# Minibinder mutations against a Thanatephorus cucumeris LAGLIDADG homing endonuclease

Target sequence, possibly a single domain: MYFKSYSLFCFTELYELFYTASGKKVVPLNIGELLTPIGLAYWIADDGCFCKSSQRVILCTDSFTLKEVNLLLEALNNKWNLESYRVSKGSGYRIVVPRRSLSILQSLLGPIMPPMMLHKVGL

Starting binder, 67 residues: PPGLLRSIYFGIVMERAEESDDREEKLRILREGLRVFRRIRDRGHGSEMLEFFIRHLEREIETLERQ

The two are predicted to dock like this:
Amino acid sequence: MYFKSYSLFCFTELYELFYTASGKKVVPLNIGELLTPIGLAYWIADDGCFCKSSQRVILCTDSFTLKEVNLLLEALNNKWNLESYRVSKGSGYRIVVPRRSLSILQSLLGPIMPPMMLHKVGL
Amino acid sequence: PPGLLRSIYFGIVMERAEESDDREEKLRILREGLRVFRRIRDRGHGSEMLEFFIRHLEREIETLERQ
């Protein structure tokens, strides 16, 4: 990835990484370089839920293609060893962080998530 | 979903501000992030999470300004 440092404050450049010239949303190939622990925390806060019975965190990714979901899985797993996997849901997919990785996720995000959102990672 | 892009940008803003050792540079980074999120809201693309990002940046800036 060759995202320019000063361009971090240029929303247009970040927008262009996620949308083609035609306006179609995409997950960029370098998503692993862009995704920070704070970014993950708020992605889960916005689009995630915690299943108490199975102790899994589930991210809603219904609007992404299979290829895009796989890019997101690779990012999560390579960066944080979450052993995340996809499941089918209707015509789309969801990302699941399994019970065995919950403690990893809690250690990563617990210090940074707002208290009112901690339940999203089982805290 | 629009939440992923906004969450990524928020994360980048906060990480860059945290990495800076200079109070004025921290303020510049945070103020630019705040300006961007306010523009998104003003264009009618608001959400509960966007309001949360705005409030968080406002509090961070206020804290630094009091130093």

The site is largely helical and hydrophobic. The binder's first helix lies across target L14, F18, L34, I38, Y42 and W43, reaching loop residue F64. Its third helix meets target Y42, A45, D46, P114 and M116.

All structures here are models, and all binding outcomes are predictions drawn from them, not measurements. Each mutant is built on and compared with the baseline, the best design so far.

## 1. H45R+H56I

Neither binder histidine, H45 in a loop or H56 in the third helix, makes steady contact with the target. Replacing both is predicted to be beneficial, and this mutant becomes the baseline.

Binder R45 also lacks a steady partner, but I56 packs against target Y42, and L5 gains target F11. Extra hydrophobic cover for the tyrosine is a plausible reason, though the mutations are not tested separately.

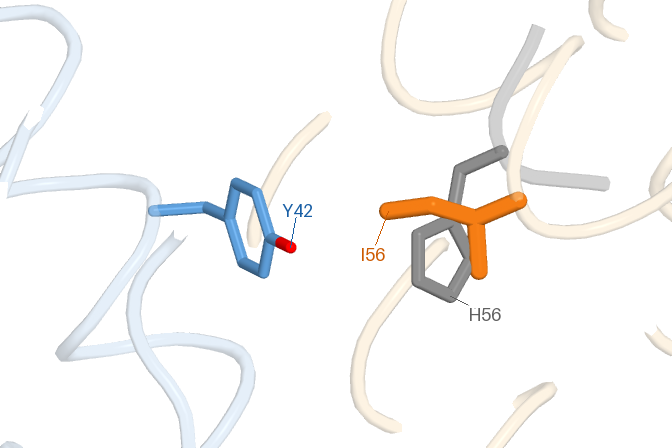
H56I beside target Y42, with the old side chain gray, the new one orange and target residues blue. The close-ups each come from a single predicted structure, whose polar contacts are dashed; the text counts only contacts that most of the models share.

## 2. G3D+L4D+F10Y

In the binder's first helix, G3 grazes target D46 and D47, L4 rests on target W43 and F64, and F10 contacts target I38 and Y42. The mutant is expected to reduce affinity sharply.

No reliable bound arrangement emerges. One carboxylate near acidic residues and another among aromatic rings could both be costly, and the tyrosine may contribute too.

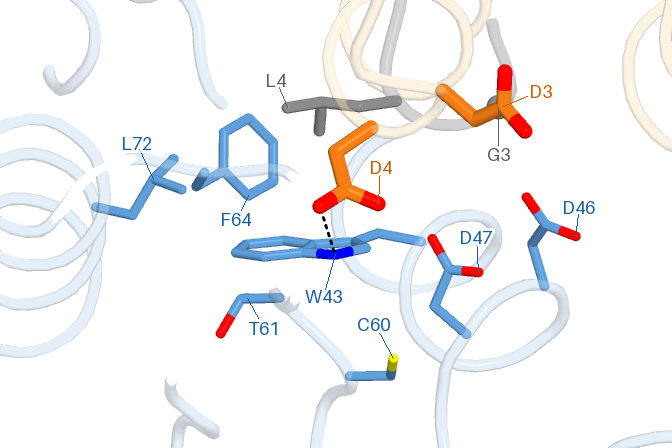
L4D and G3D near target W43, D46, D47 and F64.

## 3. S7M+F10I

Binder S7 sits against target Y42 and W43, and binder F10 against target I38 and Y42. This pair is computed to be highly unfavorable.

Binder M7 additionally reaches target D46, but I10 has no steady contact and F52 loses target M116. Losing the ring's packing, crowding position 7, or both may be responsible.

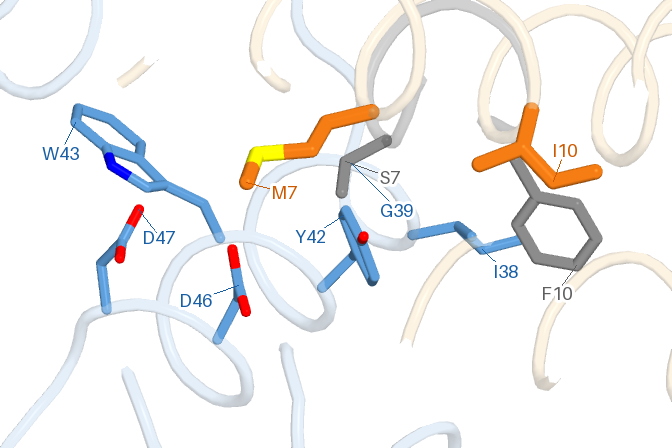
S7M and F10I with target I38, Y42, W43 and D46.

## 4. I8V+I12L

Binder I8 contacts target L14, F18 and L34, while binder I12 only brushes target F9, L14, L34 and T36. The changes are expected to enhance affinity, and both enter the baseline.

Binder V8 now meets target I31 and L34, and L12 packs properly against target F9 and L34. These positions are one helical turn apart, so the reshaped pair may fit better around the same target leucine.

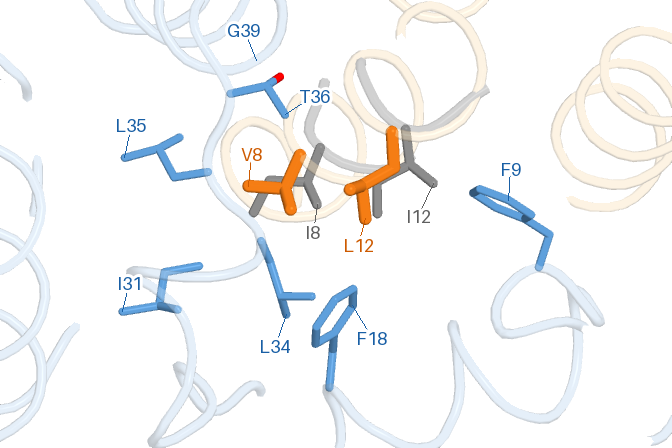
I8V and I12L among target F9, F18, I31 and L34.

## 5. L4F+V36T

Binder L4 lies against target W43, F64 and L72, and V36, in the binder's second helix, against target F11. The predicted effect is neutral, so the baseline stays.

Binder F4 keeps all three partners and adds target I31, while T36 merely skims target Y15. The pocket seems to accept a larger hydrophobe, although a gain there could mask a loss at position 36.

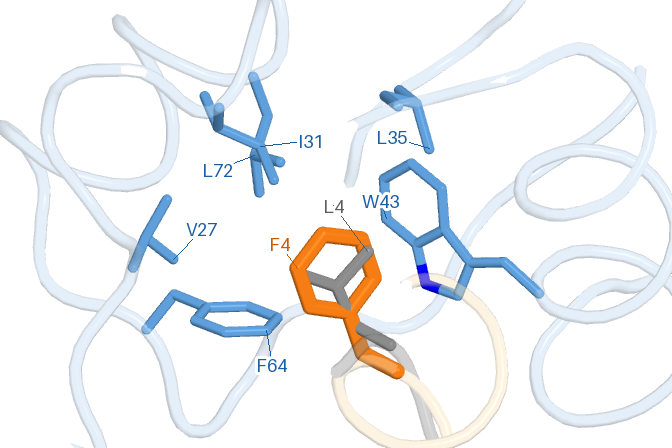
L4F among target I31, W43, F64 and L72.

## 6. Y9L+E18R+R45K

Binder Y9 contacts target L14, binder E18 grazes target I38, and binder R45 has no steady partner. All three changes together are predicted to be tolerated, without displacing the baseline.

Binder L9 retains target L14, suggesting that this contact needs no aromatic ring. Binder R18 and K45 remain peripheral. Elsewhere, binder R28 and E32 reach target F9 and F11 respectively, while I56 leaves target Y42.

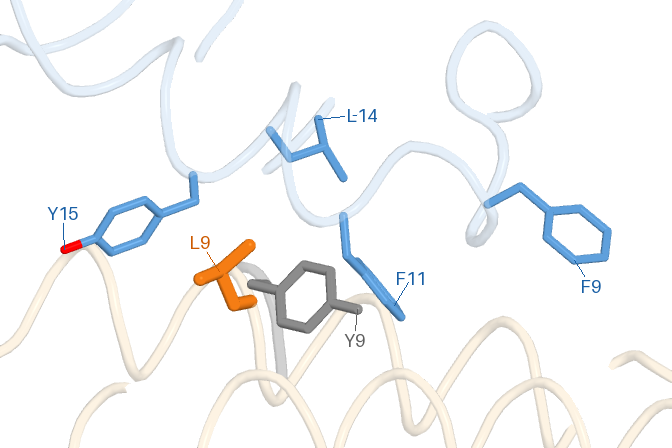
Y9L near target F11, L14 and Y15.

## 7. F10Y+R16E

Binder F10 packs against target I38 and Y42, and binder R16 against target F9. The mutant is predicted to be strongly deleterious.

Both new residues keep those partners, so the contacts do not explain the drop. Burying a hydroxyl at position 10 or reversing the charge at 16 might be the cost.

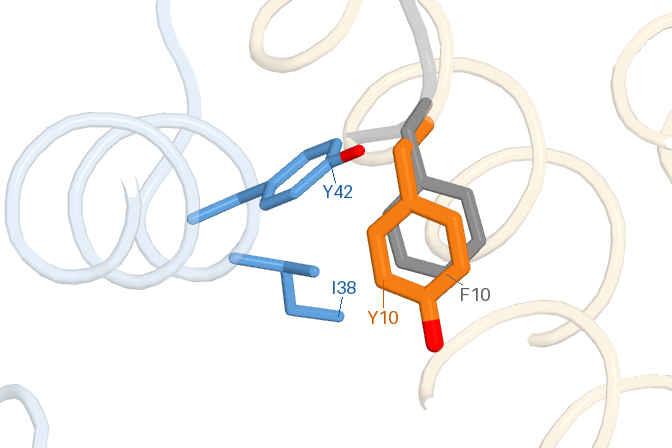
F10Y beside target I38 and Y42.

## 8. L5D+L12F

Binder L5 touches target F18, and binder L12 touches target F9 and L34. Affinity is expected to stay about the same, and neither mutation is kept.

Binder D5 hydrogen-bonds to target Y15 and Y19 and forms a salt bridge with target K25. Binder F12 adds target F11 and L14, while I56 loses target Y42. The new polar bonds may only repay the cost of stripping water from the aspartate.

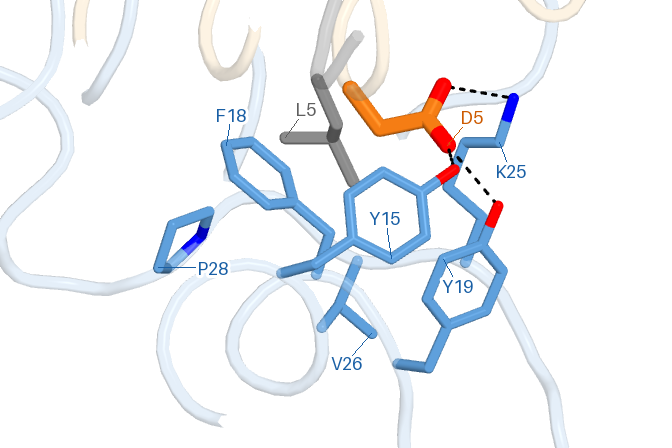
L5D with target Y15, F18, Y19 and K25.

## 9. P2Q+E15D+F53Y

Binder P2, E15 and F53 contact target K25, T36 and Y42, respectively. The combination is computed to be neutral and is not carried forward.

Each replacement keeps its partner. Binder P1 picks up target K25, and M49 loses target A45. The shorter acid and the added hydroxyl appear to fit without much disturbance.

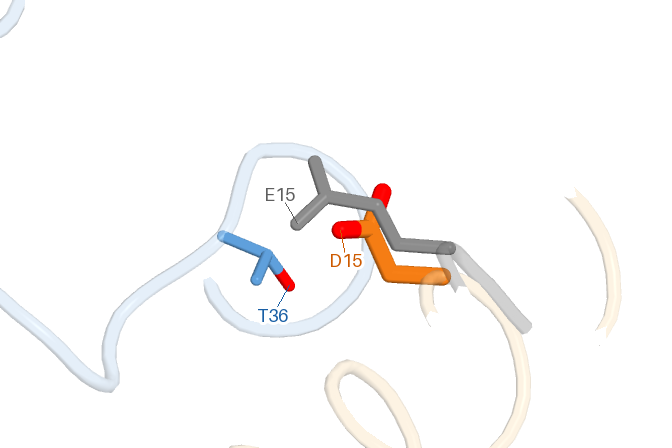
E15D next to target T36.

## 10. V13A+E15L+R45Y

Binder V13 lightly touches target F9, binder E15 rests on target T36, and binder R45 has no lasting contact. The prediction for this mutant is severely damaging.

Binder A13 and Y45 make no steady contact, and L15 only grazes target T36. These small contact losses hardly explain so large an effect, although removing two charges could alter the binder's electrostatics.

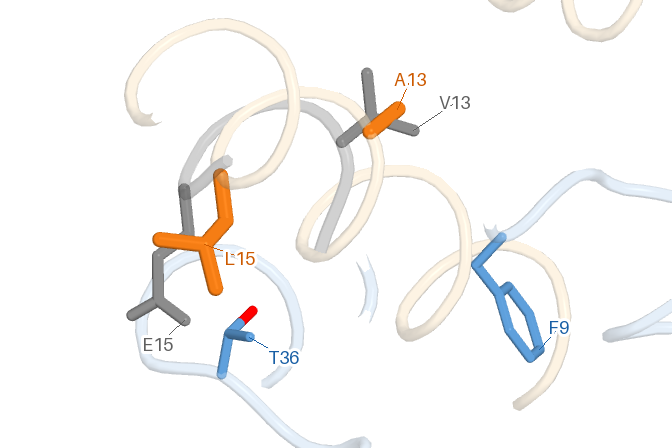
E15L and V13A with target F9 and T36.

## 11. G11R+R45Q

Binder G11 lies just within reach of target T36, I38 and G39, while binder R45 has no steady partner. A large reduction in affinity is expected.

The model finds no convincing placement for the binder. Glycine probably lets the helix approach the target closely, leaving no room for arginine, but R45Q cannot be excluded as a cause.

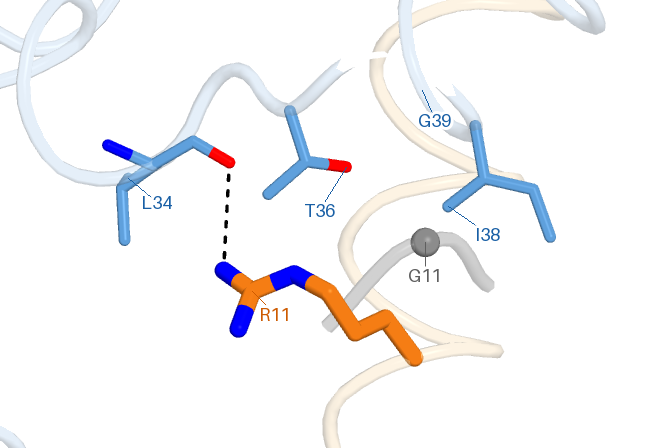
G11R facing target L34, T36, I38 and G39.

## 12. L12D+E15D

Binder L12 packs against target F9 and L34, and binder E15 against target T36. Introducing both aspartates is computed to be very unfavorable.

Binder D15 hydrogen-bonds to target T36, but D12 loses target L34 and I56 loses target Y42. Because E15D is part of a tolerated mutant in section 9, the charge placed on a hydrophobic patch at position 12 is the likelier cause.

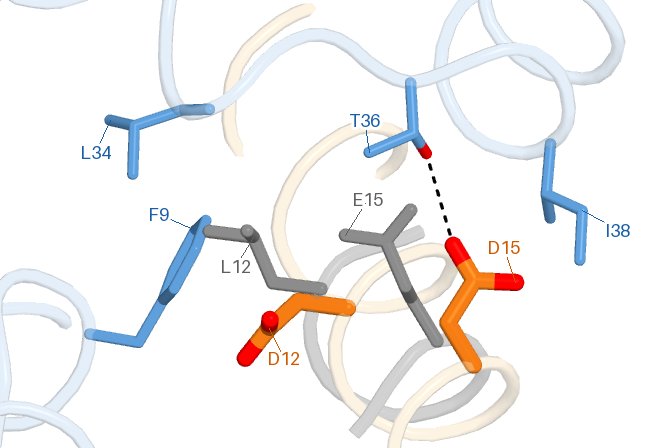
L12D and E15D with target F9, L34 and T36.

## 13. P1M+P2E+S7A

Binder P1 touches target S63 and makes a backbone hydrogen bond to target K25, which binder P2 also contacts. Binder S7 packs against target Y42 and W43, hydrogen-bonding to the latter's backbone. The mutant is predicted to be advantageous and becomes the baseline.

Binder M1 spreads over target K25, V26, V27 and F64, and E2 forms a salt bridge with target K25. Binder A7 keeps the serine's packing without its hydrogen bond. Broader packing, charge pairing and alanine's helix preference could each help.

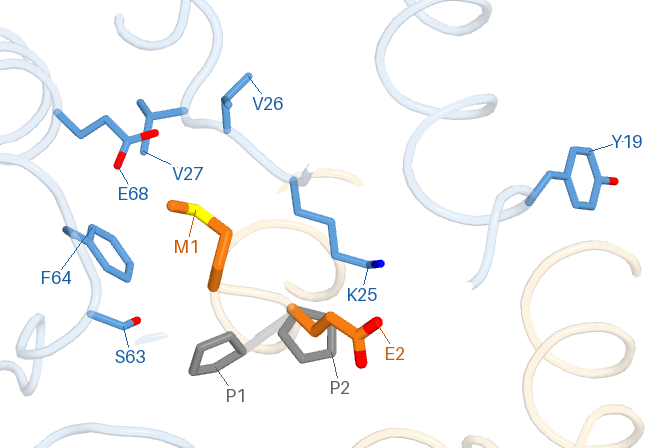
P1M and P2E with target K25, V26, V27 and F64.

## 14. L4K+L12V

Binder L4 contacts target W43, F64 and L72, and binder L12 contacts target F11 and L34. These substitutions are predicted to be highly deleterious.

The binder shifts. Its K4 forms a salt bridge with target D47 and a hydrogen bond to the backbone of target C60, but leaves target L72. Binder V12 keeps only target L34, and M1 loses target V26 and V27. The polar gains apparently cannot replace the hydrophobic packing.

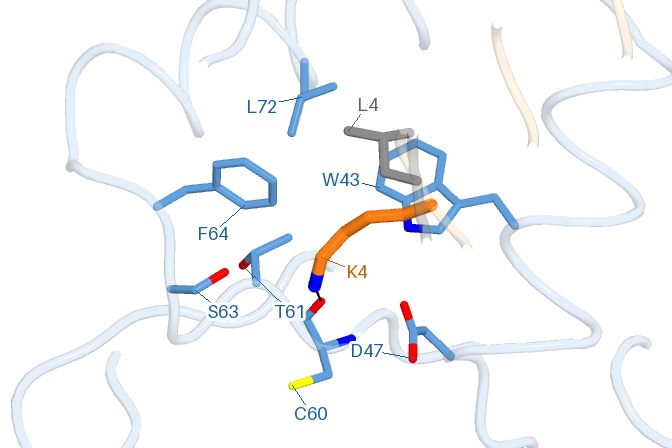
L4K with target W43, D47, C60, F64 and L72.

## 15. A7K+R16F

Binder A7 sits against target Y42 and W43, while binder R16 has no steady contact in this baseline. The pair is expected to reduce affinity.

Binder K7 forms salt bridges with target D46 and D47, and F16 reaches target F3. However, the binder moves, and its L4, V8 and M49 lose target L72, I31 and A45, respectively. As with methionine, a long side chain at position 7 may disturb the fit.

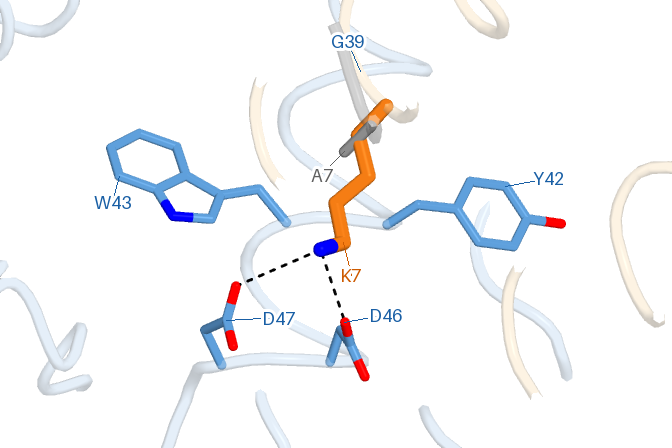
A7K near target Y42, W43, D46 and D47.

## 16. M1R+L4E+E15K

Binder M1 covers target K25, V26, V27 and F64, binder L4 contacts target W43, F64 and L72, and binder E15 touches target T36. The computed result is strongly unfavorable.

No dependable complex is obtained. Charging two hydrophobic contact residues is a likely reason, and arginine may also repel target K25. The share due to E15K is unknown.

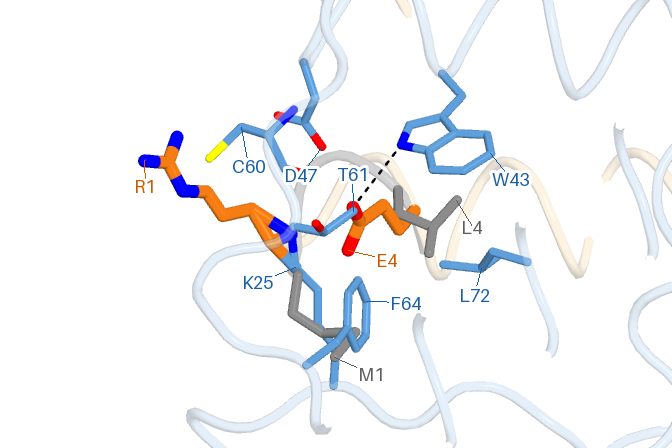
L4E and M1R with target K25, W43, F64 and L72.

## What this target wants from a binder

The best design is the mutant from section 13, carrying P1M+P2E+S7A+I8V+I12L+H45R+H56I. It is predicted to be far more favorable than the start, with a confidently modeled interface.

Final binder: MEGLLRAVYFGLVMERAEESDDREEKLRILREGLRVFRRIRDRGRGSEMLEFFIRILEREIETLERQ

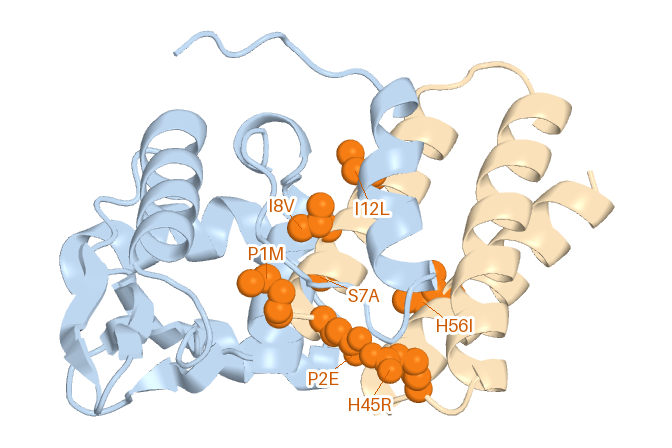
The final complex, with the target pale blue, the binder pale orange and side chains that differ from the start as orange spheres.

The predictions favor a closely packed, hydrophobic first helix, though mutations are always tested in groups and individual preferences are inferred. Binder position 4 suits leucine or phenylalanine against target W43, F64 and L72. Valine at 8 and leucine at 12 cover target L34, and phenylalanine at 10 meets target I38 and Y42. Positions 7 and 11 appear to need small residues, here alanine and glycine.

In the binder's third helix, M49, F52, F53 and I56 surround target Y42. At the binder's N-terminus, the favored design pairs methionine on the target's K25–V27 loop with glutamate beside target K25.

The predictions argue against charge at binder positions 4 and 12, long side chains at 7 and 11, and replacing F10. New salt bridges bring no predicted gain in the mutants that give up hydrophobic packing elsewhere.